# Nanobody variants against a MerR family regulator

A helical methionine, flanked by charged side chains, marks the site this nanobody is modelled against on a MerR family transcriptional regulator from Campylobacterales. The site also takes in the target's N-terminal loop and a helical stretch rich in glutamate and arginine. Every complex here is a computed model, and every outcome is a prediction, not a measurement.

Target sequence: MHDYDEPVYLISIVSKVLDIHPQTLRQYEREGLVSPGRTEGKMRLYSAHDMDRIRMILNLTKELGVNLAGVDVIFRLQERIAEYEREIEELRARILELGGETD

Starting nanobody: EVQLLESGGGEVQPGGSLRLSCAASGFTISFYAVSWYRQAPGKQREWVSVISIVGSTYYAESVKGRFTISRDNAKNTLYLQMSSLRAEDTAVYYCAKLRGWFPNGKPSYWGQGTLVTVKP

Predicted complex (target, then binder):
Amino acid sequence: MHDYDEPVYLISIVSKVLDIHPQTLRQYEREGLVSPGRTEGKMRLYSAHDMDRIRMILNLTKELGVNLAGVDVIFRLQERIAEYEREIEELRARILELGGETD
Amino acid sequence: EVQLLESGGGEVQPGGSLRLSCAASGFTISFYAVSWYRQAPGKQREWVSVISIVGSTYYAESVKGRFTISRDNAKNTLYLQMSSLRAEDTAVYYCAKLRGWFPNGKPSYWGQGTLVTVKP
């Protein structure tokens, strides 16, 4: 899955696919919720990862009424959970290597 | 406590179809990216397909257009619909819970696998 983070989609494509106004996409960037890449000509390029983040923003704001500050907190908490899951997996692997069992 | 149980494998002729299922327990499938991998005899396990928490789907180039990943959140189950099967698709197929919401997370839990054999 090596191209998921590759920035390849212009803002016009993202706007059309996700049915979202380009101004709203720019607002998400200003709020730090997505960080698209840039071409040498300074045009924004979004990855598939960026598009999935934008889909999540839309779900949280439109279906659950979460404001953008709340979305930012949710993303930060998810990142922390993923980090802890990684650490747990590493510790479990070390326990198994040392002859222990994990249930 | 996290468990993934694959089923639906079997023998099939080239060009045939199979639907694989992966019943998840110990976690809610809609809160994570979930993926299919496969391992042919004597080869490394390779990624096949993934569905993200928001429902976006991605496929390895070798299966694109032939395989469809989906999920049923009410049944806590992941599916892989395989069609136009080829001898090269013969492998043990594994489902995996990925770390996090998105397809770029690493697998954290694996099922035991289900064997798919496409006869030459």
């Amino acid at each position: 899955m090596h191209d998921y983070d590759e920035p390849v989609y212009l803002i016009s494509i993202v706007s059309k696919v996700l049915d979202i106004h380009p101004q709203t996409l720019r607002q998400y960037e200003r709020e730090g919720l997505v960080s698209p890449g840039r071409t040498e000509g300074k045009m924004r390029l979004y990855s598939a990862h960026d598009m999935d983040r934008i889909r999540m923003i839309l779900n949280l704001t439109k279906e659950l009424g979460v404001n953008l500050a709340g979305v930012d907190v949710i993303f930060r908490l998810q990142e922390r959970i993923a980090e802890y899951e990684r650490e747990i997996e590493e510790l479990r692997a070390r326990i198994l290597e040392l002859g222990g069992e994990t249930d | 406590e996290v468990q993934l149980l694959e089923s639906g494998g079997g023998e099939v002729q080239p060009g045939g179809s199979l639907r694989l299922s992966c019943a998840a327990s110990g976690f809610t499938i809609s809160f994570y990216a979930v993926s299919w991998y496969r391992q042919a005899p004597g080869k490394q396990r390779e990624w096949v397909s993934v569905i993200s928490i928001v429902g976006s789907t991605y496929y390895a180039e070798s299966v694109k257009g032939r395989f469809t990943i989906s999920r049923d959140n009410a049944k806590n189950t992941l599916y892989l619909q395989m069609s136009s099967l080829r001898a090269e698709d013969t492998a043990v197929y594994y489902c995996a819970k990925l770390r996090g919401w998105f397809p770029n997370g690493k697998p954290s839990y694996w099922g035991q696998g289900t064997l798919v054999t496409v006869k030459p």

Numbering runs sequentially along each chain and follows no antibody scheme. In the starting model, the binder's CDR2 lies against that methionine, M56, and the nearby target residue D52. CDR3 reaches from the target's N-terminus to its E89 and R92, while CDR1 meets its E85. Each candidate is compared with the reference, meaning the best design so far, which at first is the starting nanobody.

## 1. Y58->N

Y58->N, in CDR2, is disfavored by the calculation. The reference tyrosine rests against target M1, Y4 and A48 and hydrogen bonds to target D52. With asparagine, the complex cannot be modelled reliably. The shorter amide probably cannot cover that surface and still reach the aspartate, and Y58 stays.

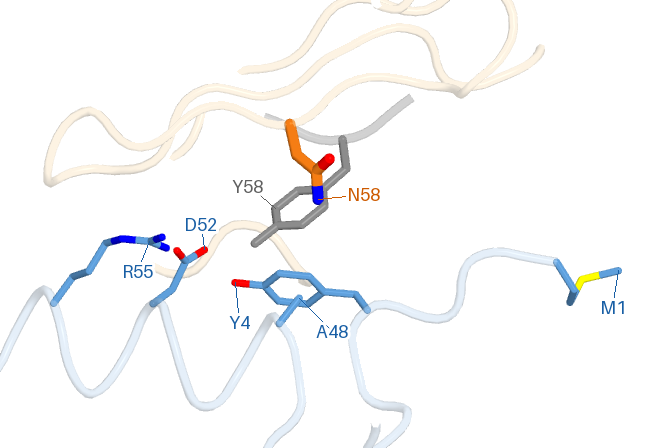
Y58->N beside target M1, Y4, A48, D52 and R55, with the old side chain in gray, the new one in orange and target residues in blue. The close-ups each come from a single predicted structure, whose polar contacts are dashed; a bond that most other predictions lack is treated as absent in the text.

## 2. Y58->I

The calculation disfavors Y58->I, so the reference is unchanged. Isoleucine offers a nonpolar surface for target M1, Y4 and A48, but has neither a flat ring nor a hydroxyl for target D52. No dependable binding geometry emerges, which suggests that hydrophobicity alone does not replace the tyrosine.

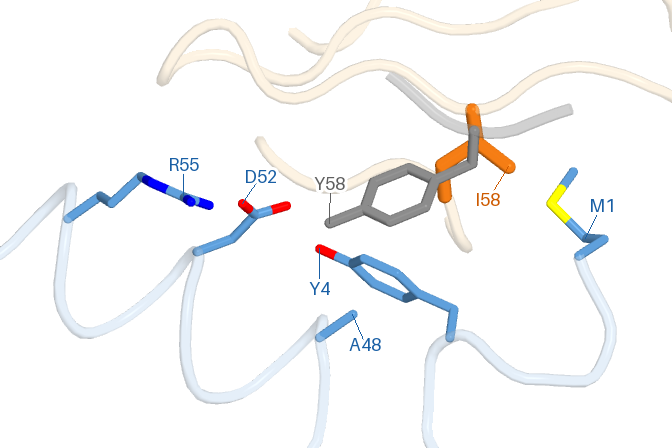
Y58->I with target M1, Y4, A48, D52 and R55.

## 3. I53->V

I53->V, in CDR2, is favored and becomes the reference. Isoleucine and valine both lie against target M56, so the contact survives the loss of a carbon. A compact branched side chain may fit more comfortably beside the flexible methionine, although the unchanged contact does not itself explain the gain.

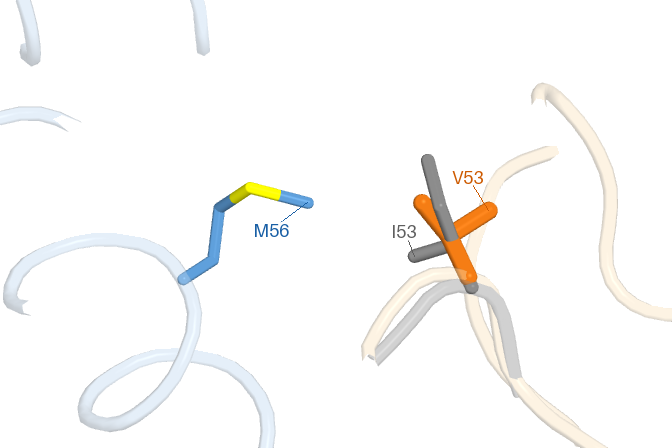
I53->V next to target M56.

## 4. Y58->T

Made on the V53 reference, Y58->T is strongly disfavored and is dropped. Threonine retains a hydroxyl, but holds it close to the backbone, probably too far from target D52. It also offers little surface to target M1, Y4 and A48. The candidate has no trustworthy placement, and together with asparagine and isoleucine it points to a need for tyrosine's ring and reach.

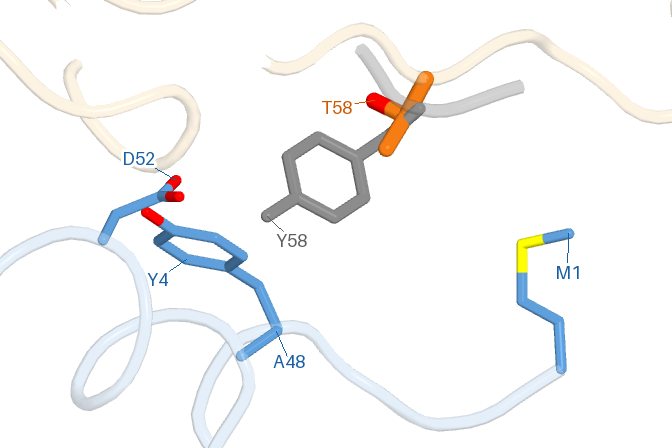
Y58->T among target M1, Y4, A48 and D52.

## 5. Y32->F

In CDR1, Y32->F is disfavored by the calculation. Tyrosine donates a hydrogen bond to the carboxylate of target E85, whereas phenylalanine only grazes that residue. Because the side chains differ by just the hydroxyl, the lost bond is the likely cost. The reference keeps Y32.

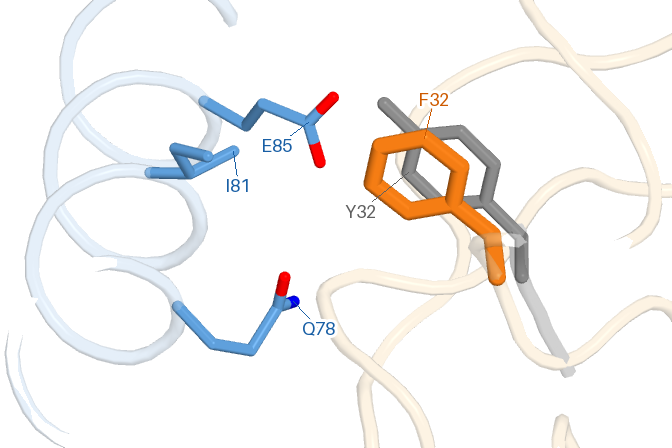
Y32->F near target Q78, I81 and E85.

## 6. F31->D

The calculation strongly favors F31->D, in CDR1, and the mutation is carried forward with V53. Neither residue makes a lasting contact with the target, and elsewhere binder N104 loses its hydrogen bond and packing with target D5. The contacts therefore do not explain the gain. Replacing a possibly exposed hydrophobic ring with a well-hydrated carboxylate might suit the loop itself.

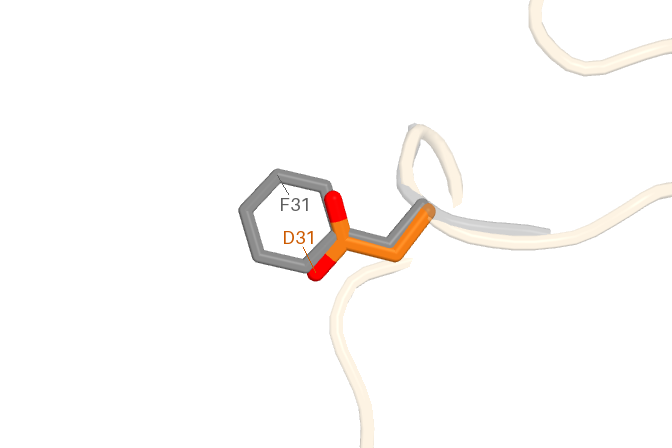
F31->D, with no target residue near enough to be drawn.

## 7. F102->D

F102->D, in CDR3, is strongly disfavored, and the phenylalanine is retained. Its ring sits among target Y4, H49, D52 and R53, where it offers a broad face to aromatic and charged neighbors. The aspartate candidate yields no reliable complex. It presumably gives up that packing while bringing a negative charge close to target D52.

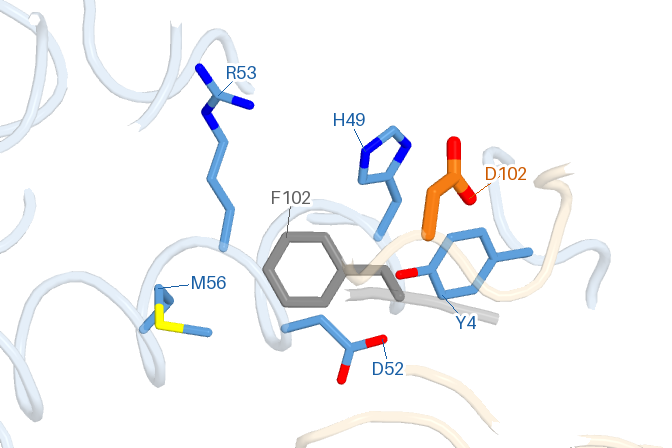
F102->D with target Y4, H49, D52, R53 and M56.

## 8. R99->G

R99->G, in CDR3, is neither favored nor disfavored, so the reference keeps arginine. R99 lies along target R86 and forms a salt bridge with target E89, while glycine merely brushes target A82 and E85. The salt bridge seems to add little overall, perhaps because water competes for the charges or the positive target R86 offsets the attraction.

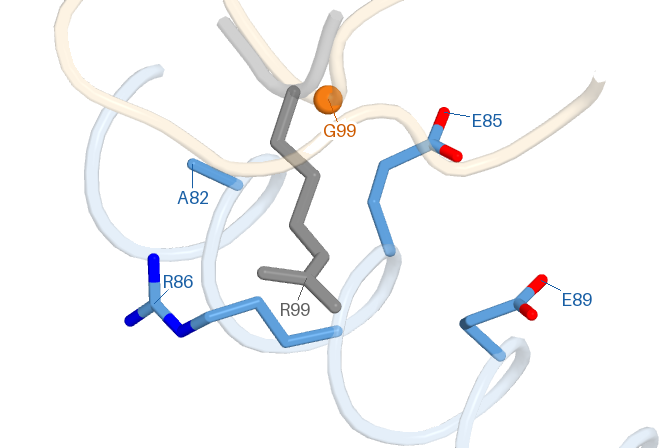
R99->G alongside target A82, E85, R86 and E89.

## 9. W101->Q

The calculation strongly disfavors W101->Q, in CDR3. The reference tryptophan nestles against target M56, I74, F75 and Q78, a largely hydrophobic patch in an otherwise quite polar site. With glutamine, the binder's placement is uncertain. A smaller, polar side chain probably leaves the patch poorly covered, and W101 stays.

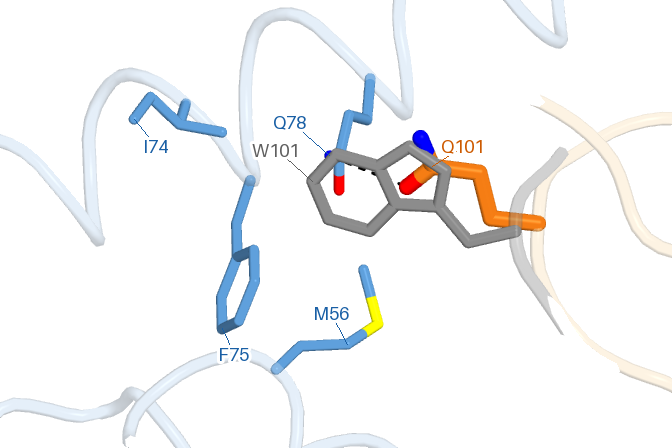
W101->Q facing target M56, I74, F75 and Q78.

## 10. V54->L

V54->L, in CDR2, is disfavored and is not kept. Valine touches target D52, R55 and M56, while leucine keeps R55 and M56 but trades D52 for N59. Elsewhere, binder Y32 and S56 lose their hydrogen bonds to target E85 and D52, respectively, and binder Y58 leaves target A48. Binder N104 gains a hydrogen bond to target D5 and contact with target H49. The longer side chain appears to nudge the whole binder into a poorer fit.

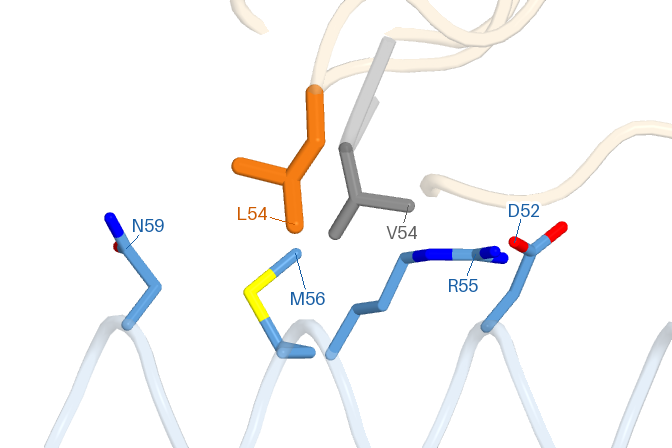
V54->L against target D52, R55, M56 and N59.

## 11. V54->I

The calculation disfavors V54->I, leaving valine in place. Isoleucine meets the same target residues, D52, R55 and M56, and binder N104 gains a hydrogen bond to target D5. These contacts give no clear reason for the result. Since leucine is also a carbon larger than valine, limited room against the helix is a plausible inference.

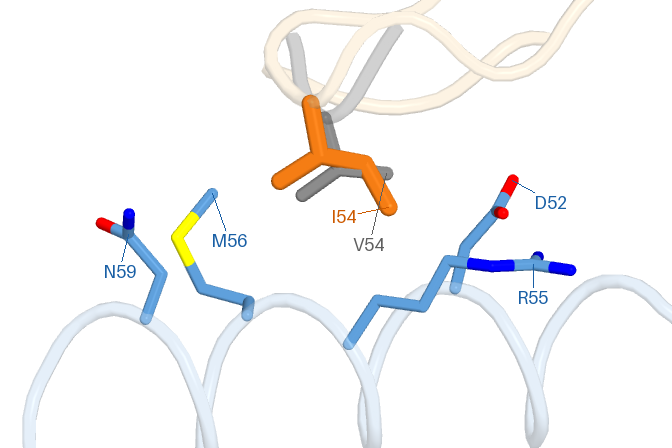
V54->I with target D52, R55, M56 and N59.

## 12. R99->Y

R99->Y is strongly disfavored, and the reference stands. The mutation removes the arginine that contacts target R86 and pairs with target E89, and no convincing complex results. Glycine removes the same side chain at no evident cost, so the trouble probably comes from what tyrosine adds: a rigid ring that may crowd the target helix or disturb CDR3.

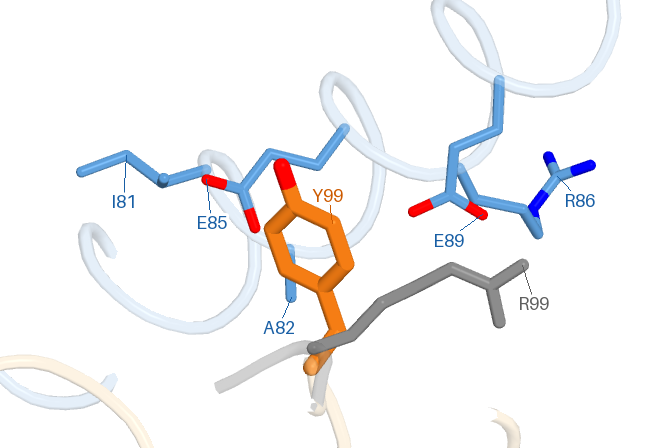
R99->Y laid onto the earlier design's pose, with target I81, A82, E85, R86 and E89.

## 13. N104->D

N104->D, in CDR3, is favored by the calculation and joins V53 and D31 in the reference. Asparagine rests on target Y4, and aspartate keeps that contact while adding target H49. The side chains are nearly the same shape, so charge is the main difference. A carboxylate may suit the histidine, especially if that ring is partly protonated, although the model shows packing and no salt bridge.

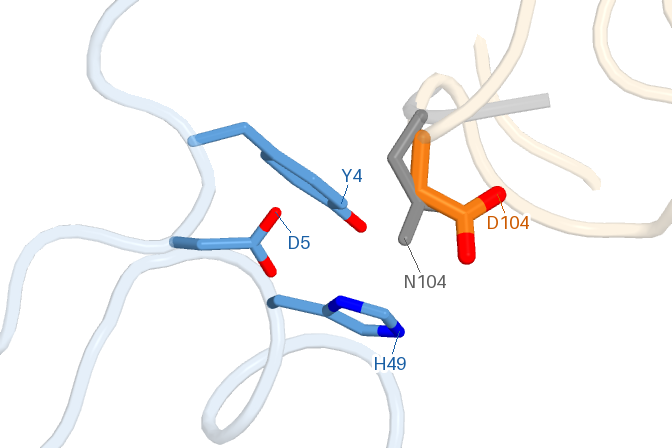
N104->D near target Y4, D5 and H49.

## 14. W101->I

Against the D104 reference, W101->I is strongly disfavored and is set aside. Tryptophan covers target M56, I74, F75 and Q78, and in this reference it also hydrogen bonds to Q78. The isoleucine candidate cannot be positioned with confidence. Although hydrophobic, isoleucine lacks the indole's breadth and its NH donor, so nonpolar character alone seems insufficient.

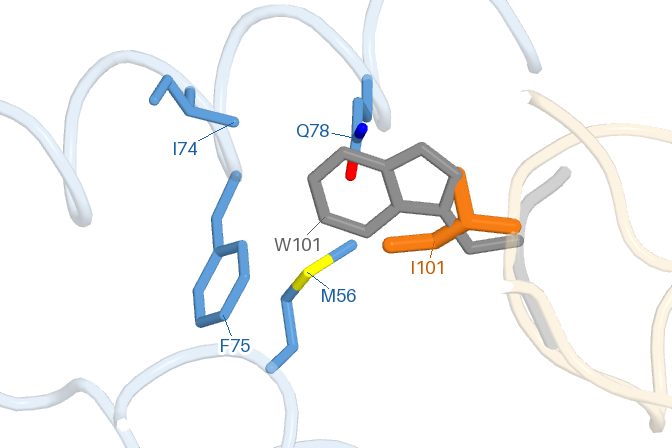
W101->I among target M56, I74, F75 and Q78.

## 15. S52->F

The calculation strongly disfavors S52->F, in CDR2, so serine remains. Binder S52 makes only glancing contact with target D52, and phenylalanine there leaves the complex without a dependable model. A light contact need not mean spare room. The ring probably intrudes where binder S56 and Y58 hydrogen bond to that aspartate.

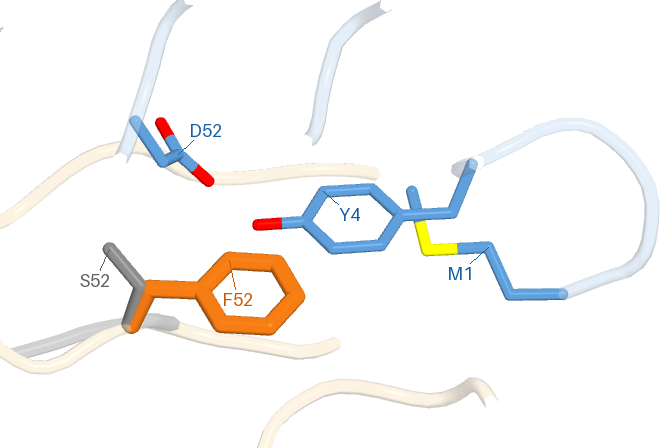
S52->F laid onto the earlier design's pose, with target M1, Y4 and D52.

## 16. W101->Y

W101->Y is strongly disfavored, and tryptophan is kept. Tyrosine is aromatic and can donate a hydrogen bond, yet this candidate has no reliable placement. Its narrower ring and differently placed donor probably cannot reproduce the fit against target M56, I74, F75 and Q78. With glutamine and isoleucine, it suggests that the indole's particular size and shape matter.

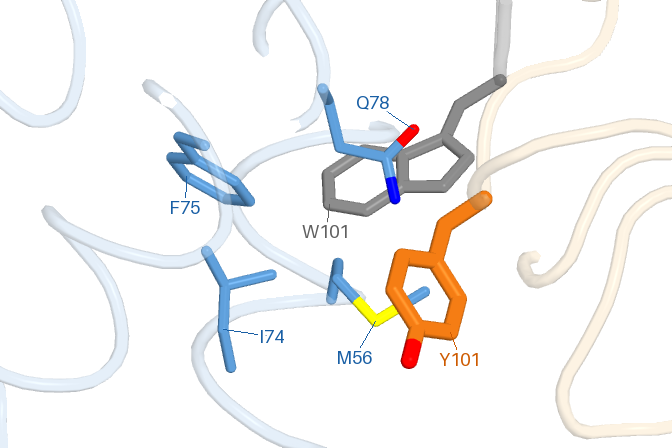
W101->Y beside target M56, I74, F75 and Q78.

## 17. V54->Y

V54->Y is strongly disfavored by the calculation and is not carried forward. Valine fits against target D52, R55 and M56, whereas tyrosine gives no settled binding geometry. Crowding would account for every mutation tried here, since the slightly larger leucine and isoleucine carry a penalty and the much larger tyrosine a heavier one.

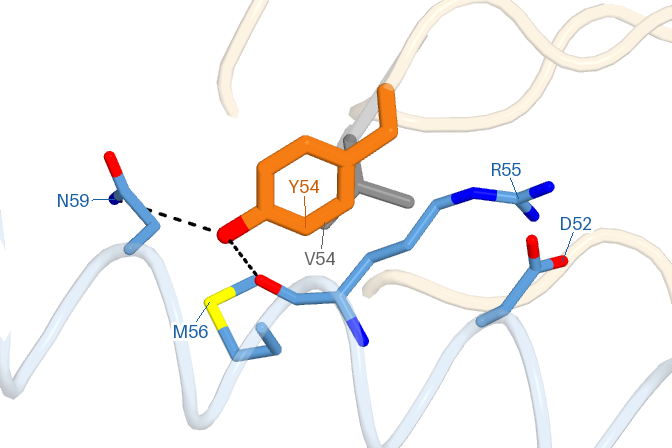
V54->Y next to target D52, R55, M56 and N59.

## The resulting design

The best design overall is candidate 13, which combines F31->D, I53->V and N104->D. The calculation strongly favors it over the starting nanobody, and its interface is predicted with confidence.

Final nanobody: EVQLLESGGGEVQPGGSLRLSCAASGFTISDYAVSWYRQAPGKQREWVSVISVVGSTYYAESVKGRFTISRDNAKNTLYLQMSSLRAEDTAVYYCAKLRGWFPDGKPSYWGQGTLVTVKP

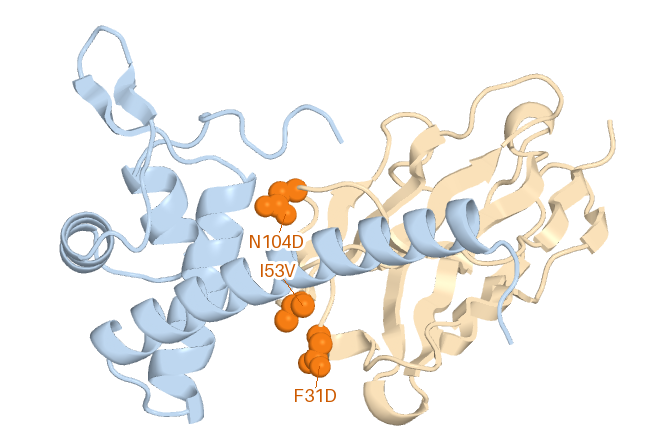
The whole final complex, with the target in pale blue, the binder in pale orange and the side chains that differ from the start as orange spheres.

## What this target wants from a binder

The predictions favor an interface carried by the binder's aromatic residues W101, F102 and Y58. Tryptophan covers the patch formed by target M56, I74 and F75 and hydrogen bonds to target Q78. Phenylalanine sits among target Y4, H49, D52 and R53, and tyrosine spans the target's N-terminal loop and D52. Every replacement tried at these positions is disfavored, most of them strongly.

Around that core, the models pair the target's carboxylates with hydroxyls: binder S56 and Y58 with D52, Y32 with E85, and S108 with E89. Only at Y32 is the hydroxyl tested in isolation, and keeping it is favored. The salt bridge from binder K97 to target E85 is untested, while the one from binder R99 appears dispensable.

Where CDR2 meets the target helix, the predictions favor small side chains, with serine at binder position 52 and valine at 53 and 54. They also favor aspartate at binder position 104, beside target H49, and at 31, where no direct contact explains the benefit. The changes they weigh against are replacing the aromatic anchors, removing the Y32 hydroxyl, enlarging binder positions 52 to 54, and putting a bulky ring at binder position 99.